Researcher: A tryptophan stands out on the helical surface of our target, Exported protein from Erwinia.

The target sequence is: MKKFALFLISVTALTVSQFARAEENCSSKTISWEVDNCSVRNKDATEAILNKEYSAAKKRIEEEYKSDSSIVKFQLKTLLETQRNWLKYREGQCKMEASLADEDSSAHLGMVSICINKLDKQRIAQFKEMPYG

The starting minibinder is: SDAFKGLSKEELEELLAKTKAQLAVFEEGAAALEDMDDDSERFQSKDLAKHQVKLTTDIVEELEEALASQ

Predicted starting complex, target first:
């Protein structure tokens, strides 16, 4: 098994798909499941940005407090804990917003994805404000 | 079948090709999440990723059935 072949496939797939997509206009789709899958694609693109901005916030925290490892450790631990709690909040909120559609339907997936996209953008803005002074 | 009423054979074929391309992207995304540890810092729902694969697969199957009935 050639290790570099597996590397090339992984790297190429991740880099092309994560950063090339602009947010799509989902109202231009004519078939309802295409609208819903468009919403999923937009949510996935925003979630890639969320993950990138979380990592960028971590790096800024590490640089800001680099002279005091106990502060860095506290800040990074708390950031991870708050992010995992925020994900539980996001899940519950988006279940509520999508509750009028049947859980097994593409409409439900579309509504959850619209909600996640919105909440991810709000969280991205919070990450960009870190670290706090 | 009737889910795609009014679409020509050519329109169904184009839609099937687009849907298969989208399914491949969703399958790659879901597979990447399955390989991630629970303490990963990637914040994406595995359940949602699996659900979008399932729904898109069902649509591909419906399109294939519609074309087969032509």
């Amino acid at each position: 098994m050639k290790k570099f072949a597996l590397f090339l496939i992984s790297v190429t797939a991740l880099t092309v798909s994560q950063f090339a997509r602009a947010e799509e206009n989902c109202s231009s789709k004519t078939i309802s499941w295409e609208v819903d899958n468009c919403s999923v694609r937009n949510k996935d693109a925003t979630e890639a940005i969320l993950n990138k901005e979380y990592s960028a916030a971590k790096k800024r925290i590490e640089e800001e407090y680099k002279s005091d490892s106990s502060i860095v450790k506290f800040q990074l631990k708390t950031l991870l804990e708050t992010q995992r709690n925020w994900l539980k909040y996001r899940e519950g909120q988006c279940k509520m917003e999508a509750s009028l559609a049947d859980e097994d339907s593409s409409a439900h997936l579309g509504m959850v994805s619209i909600c996640i996209n919105k909440l991810d953008k709000q969280r991205i803005a919070q990450f960009k404000e870190m670290p706090y002074g | 079948s009737d889910a795609f009423k009014g679409l020509s054979k050519e329109e169904l074929e184009e839609l099937l090709a687009k849907t298969k391309a989208q399914l491949a992207v969703f399958e790659e995304g879901a597979a990447a999440l399955e390989d991630m540890d629970d303490d990963s810092e990637r914040f994406q729902s595995k359940d949602l990723a699996k659900h979008q694969v399932k729904l898109t697969t069902d649509i591909v199957e419906e399109l294939e059935e519609a074309l087969a009935s032509q």

Modeller: Every structure and outcome here is a model's prediction, untested by experiment. Each step makes substitutions in the binder and is compared with the best design so far.

Researcher: Does D39R/S45Y weaken binding?

Modeller: Yes, it is predicted to. Binder loop residue D39 has a backbone hydrogen bond with target R84, while S45 has no stable partner. The variant cannot be placed reliably, and neither substitution can be blamed alone.

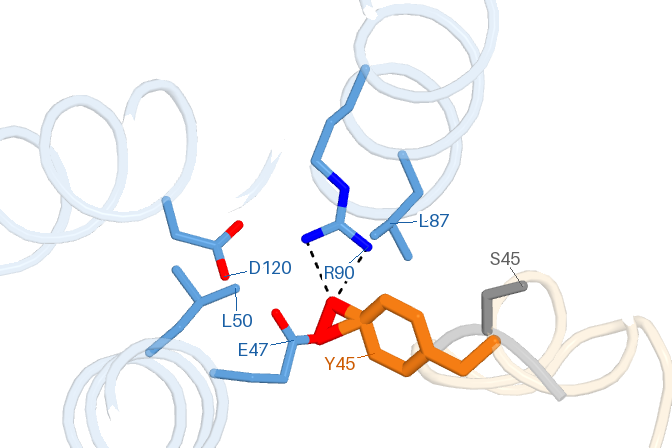
S45Y near target E47, L50, L87 and R90, with the old side chain gray, the new orange and target residues blue. Here and below, any dashes link polar atoms that lie close in one sampled model; the discussion ignores those that don't recur across predictions.

Researcher: Does Q44L/Q52A hurt or help?

Modeller: Neither, in the model. Leucine keeps the contact with target E47. Alanine leaves target V40 and only grazes L109, and binder H51 loses its hydrogen bond to target E103's backbone, with no evident net cost.

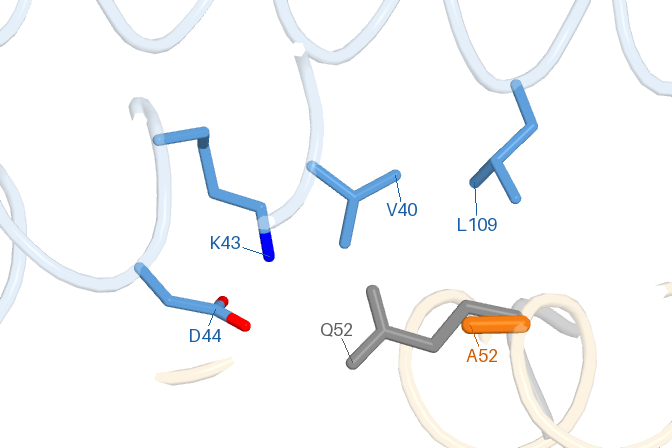
Q52A near target V40, K43, D44 and L109.

Researcher: Should I prioritize F43Q?

Modeller: No, predicted binding falls. This loop phenylalanine nestles against target Y54, Q83 and L87. Glutamine gives no dependable pose, probably because a polar amide cannot replace the ring's hydrophobic packing.

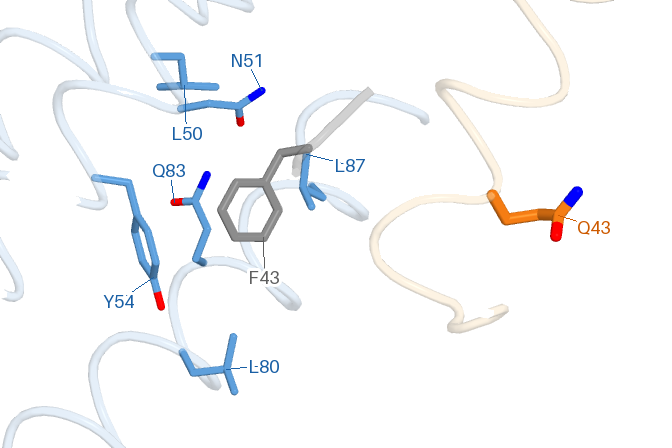
F43Q overlaid on the earlier pose, among target Y54, Q83 and L87.

Researcher: Does R42K weaken binding?

Modeller: Yes, in the prediction. The loop arginine only brushes target Q18 and N51, yet lysine leaves the binder's placement uncertain. Those light contacts don't explain the loss.

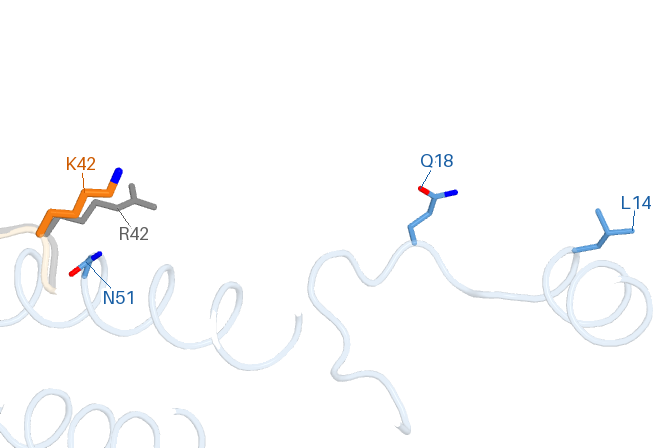
R42K near target L14, Q18 and N51.

Researcher: Does E41F/R42I help or hurt?

Modeller: Neither, as modelled. Binder position 41 gives up its salt bridge to target K58 and rests on N51 and Y54, while the isoleucine skims N51. Binder F43 also loses some contacts, so it is unclear why the design holds level.

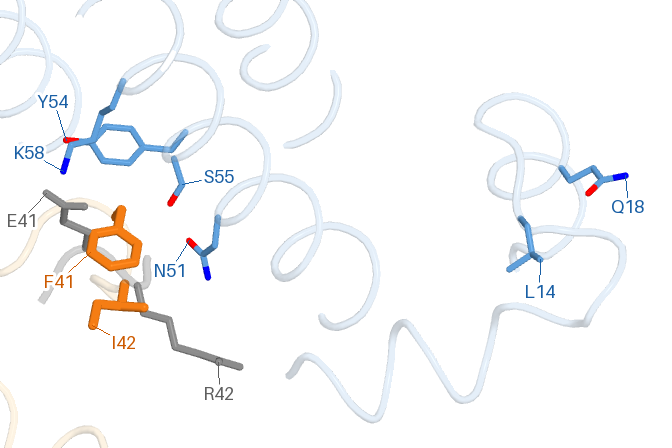
E41F/R42I near target N51, Y54 and K58.

Researcher: Is I59V worth prioritizing?

Modeller: Yes, predicted binding rises, making this the best design so far. Both side chains lean on target W33 from the binder's third helix. The smaller valine may fit the ring more comfortably, though the contact is the same.

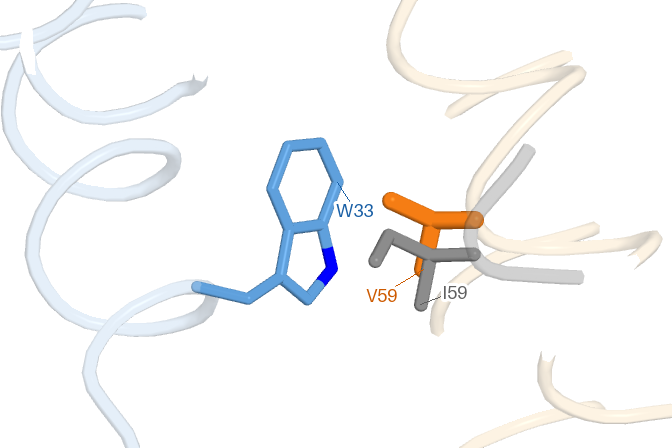
I59V beside target W33.

Researcher: With V59 in place, does F43Q weaken binding?

Modeller: Yes, the predicted loss is large. Here binder F43 sits against target N51, Y54, Q83 and L87, with a backbone hydrogen bond to R90. Glutamine again yields no reliable pose, suggesting that the ring anchors the loop.

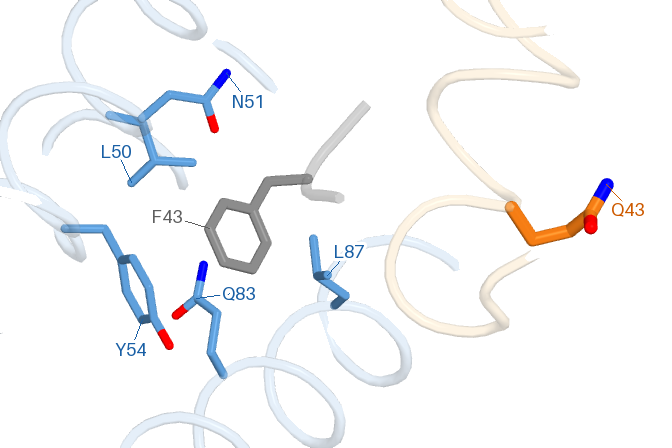
F43Q overlaid on the earlier pose, among target N51, Y54, Q83 and L87.

Researcher: Does F26Y hurt or help?

Modeller: It helps predicted binding and is carried forward. In the binder's second helix, phenylalanine touches target N37 and V40. Tyrosine keeps the V40 contact and hydrogen-bonds to N37, so a ring with a hydroxyl seems to suit this partly polar patch.

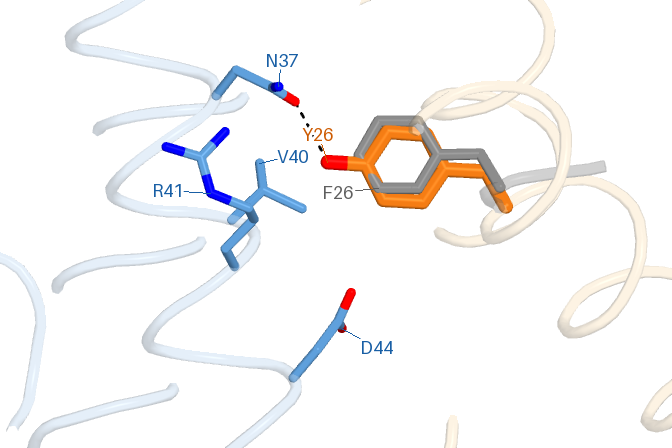
F26Y near target N37, V40, R41 and D44.

Researcher: Should I prioritize L15Y?

Modeller: No, expected binding falls sharply. This second-helix leucine rests on target E34. Tyrosine also reaches target I31, but binder L7 loses I31 and binder T19 loses its packing against target W33. The ring may crowd its neighbours.

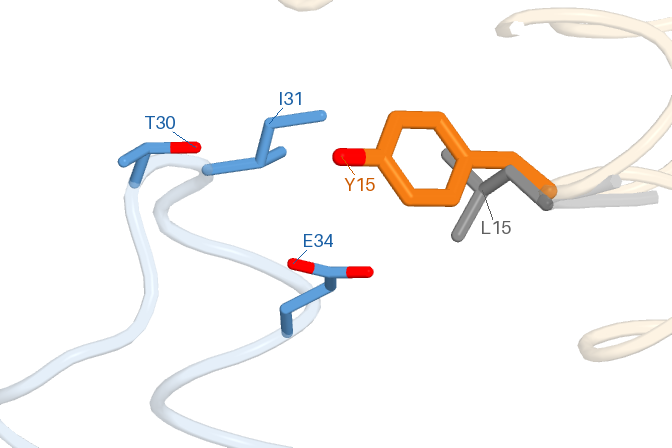
L15Y near target T30, I31 and E34.

Researcher: Does L15F weaken binding?

Modeller: Yes, it is predicted to. Phenylalanine likewise touches target I31 as well as E34. It has no hydroxyl, which points to aromatic bulk as the shared problem.

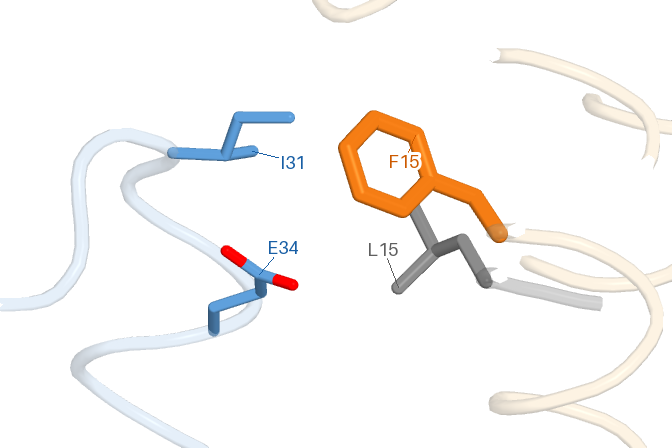
L15F beside target I31 and E34.

Researcher: Tell me whether D38E/L55N hurts or helps.

Modeller: It hurts badly in the model. Binder loop position 38 loses its faint contact with target R84. In the third helix, leucine lies against target S105 and L109, whereas asparagine meets S106 and L109. The binder shifts, losing contacts with target I31 and E34. Burying a polar amide may be costly, but the substitutions aren't separated.

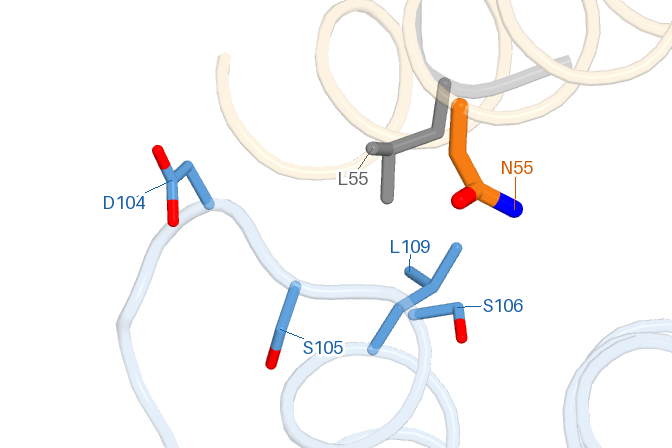
L55N near target D104, S105, S106 and L109.

Researcher: Does A3E deserve priority?

Modeller: Yes, computed binding rises, and it is kept. Alanine in the binder's first helix has no lasting contact. The longer, polar glutamate reaches target I31 and S32, hydrogen-bonding to the serine's backbone and side chain. That apparently outweighs binder F4 losing target I31.

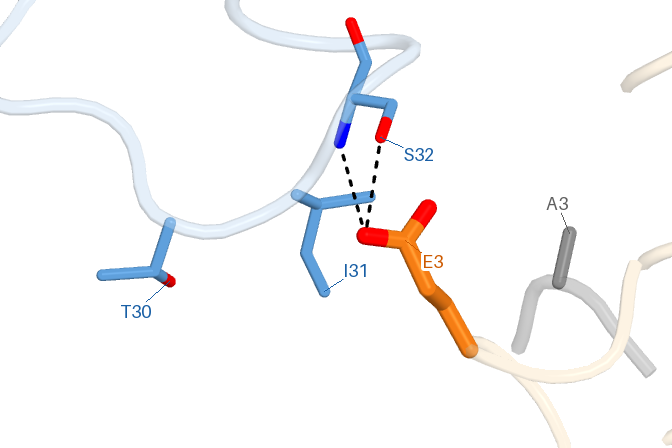
A3E near target T30, I31 and S32.

Researcher: Does T19K/L55M weaken binding?

Modeller: Yes, severely, by prediction. Binder T19 touches and hydrogen-bonds to target W33, while binder L55 meets target S105 and L109. The variant has no trustworthy pose. Longer side chains may fit poorly, but either substitution could be responsible.

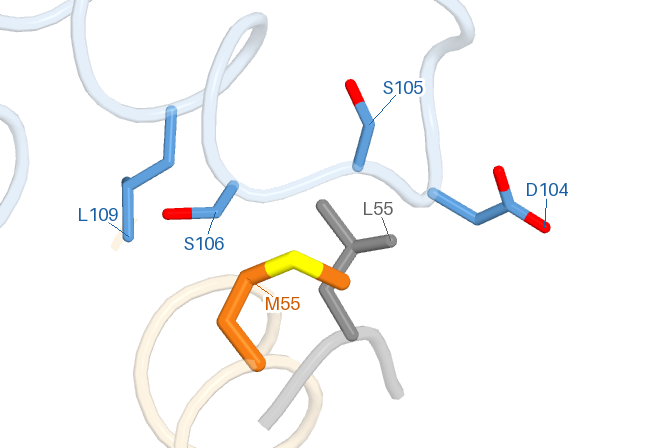
L55M near target D104, S105, S106 and L109.

Researcher: Does E28A/L55V help or hurt?

Modeller: It helps in the model, and both are carried forward. Binder position 28 has no regular partner before or after. Valine retains target S105 and L109 and adds S106, while binder Q22 gains a hydrogen bond to target N37. Compact valine may sit better there, though the credit belongs to the pair.

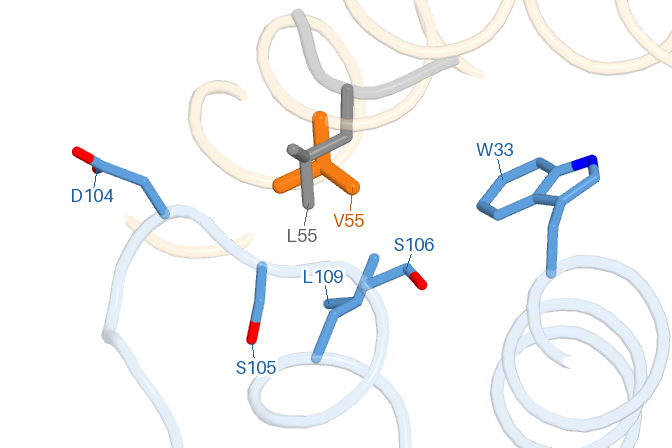
L55V near target W33, S105, S106 and L109.

Researcher: On this background, should I prioritize L15F?

Modeller: No, predicted binding drops steeply. The ring again adds target I31 to leucine's E34 contact, and binder Q22 stops packing against target N37. Touching more of the target need not mean fitting it better.

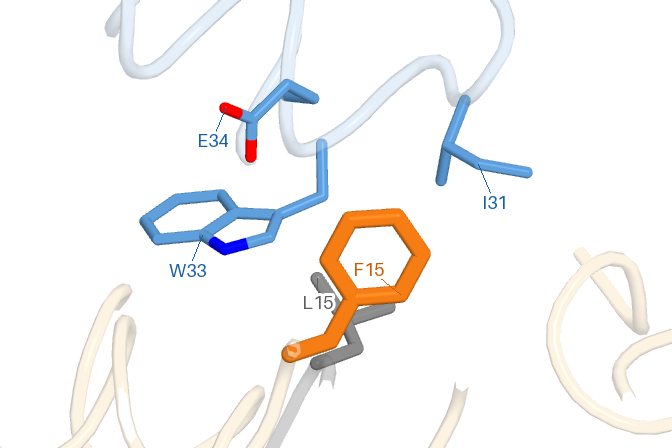
L15F near target I31, W33 and E34.

Researcher: Does Q52T weaken binding?

Modeller: No, it strengthens predicted binding, giving the best design so far. In the third helix, threonine keeps target L109 but gives up glutamine's V40 contact and K43 hydrogen bond. Binder Y26 now packs against target N37 as binder Q22 lets go. The shorter side chain may let the helices settle differently.

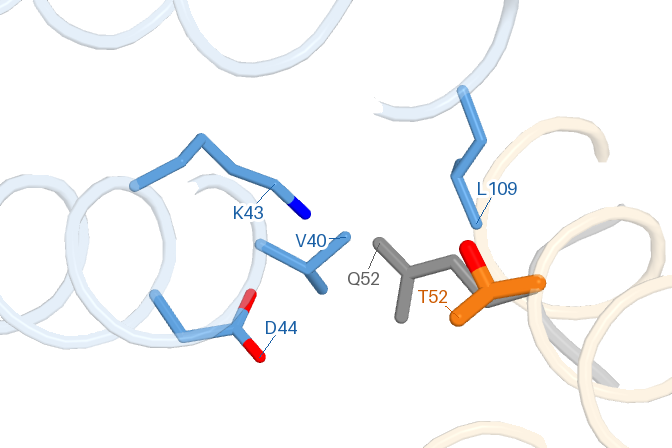
Q52T near target V40, K43, D44 and L109.

Researcher: Does L23A hurt or help?

Modeller: Neither, by prediction, so leucine stays. Neither side chain engages the target from this second-helix position. Elsewhere, binder Q22 regains target N37 and binder E3 loses target I31.

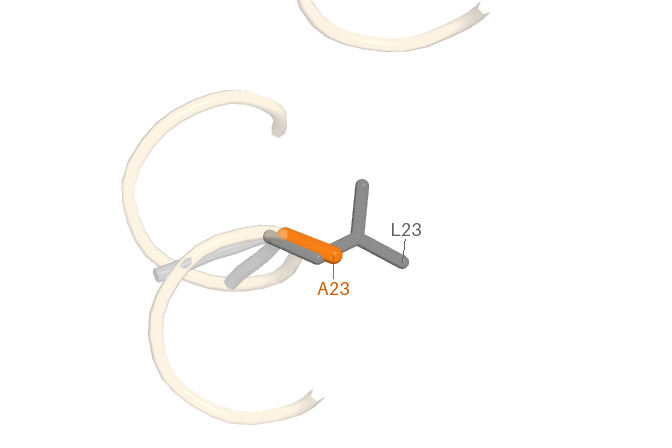
L23A, with no target residue close enough to draw.

Researcher: Should I prioritize Y26F/T52Q?

Modeller: No, modelled binding falls a long way. Glutamine recovers its hydrogen bond to target K43, but phenylalanine loses N37 and keeps only V40. Binder F43 loses its backbone bond with target R90, and binder D47 nears the like-charged target E91. The result agrees with the separate gains from binder Y26 and T52.

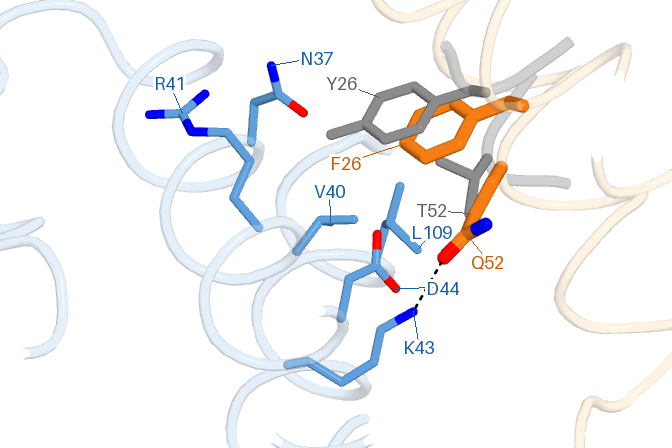
Y26F/T52Q near target N37, V40, K43 and L109.

Researcher: Does K20I weaken binding?

Modeller: No, predicted binding looks unaffected, and lysine stays. Neither residue holds a contact with the target from this spot on the second helix.

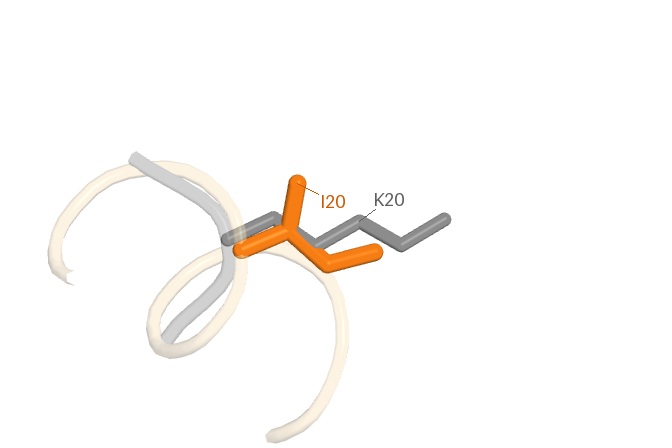
K20I, with no target residue close enough to draw.

Researcher: Which design is best overall?

Modeller: The one carrying A3E/F26Y/E28A/Q52T/L55V/I59V. It is predicted to bind far better than the start, with a confidently modelled interface.

Its sequence is: SDEFKGLSKEELEELLAKTKAQLAVYEAGAAALEDMDDDSERFQSKDLAKHTVKVTTDVVEELEEALASQ

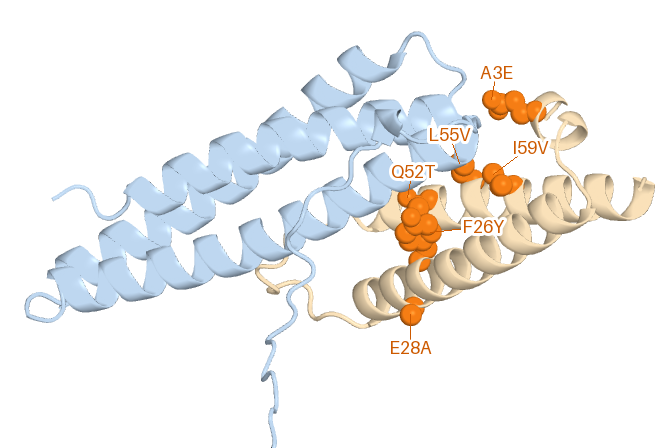
The final complex, with the target pale blue, the binder pale orange and side chains changed from the start as orange spheres.

Researcher: What does this target want from a binder?

Modeller: The predictions favor a hydrophobic ring at binder position 43, set among target L50, Y54 and L87, with arginine rather than lysine preceding it. They favor hydrogen-bonding side chains where the target offers partners: tyrosine at 26 for target N37 and glutamate at 3 for target S32. Along the third helix they prefer compact, branched residues: threonine at 52 against target L109, valine at 59 against target W33, and possibly valine at 55, which is seen only alongside E28A.

They argue against glutamine at binder position 43 and aromatic rings in place of L15. With less certainty, since the evidence comes from paired substitutions, they also favor keeping binder T19 against target W33 and avoiding asparagine or methionine at 55.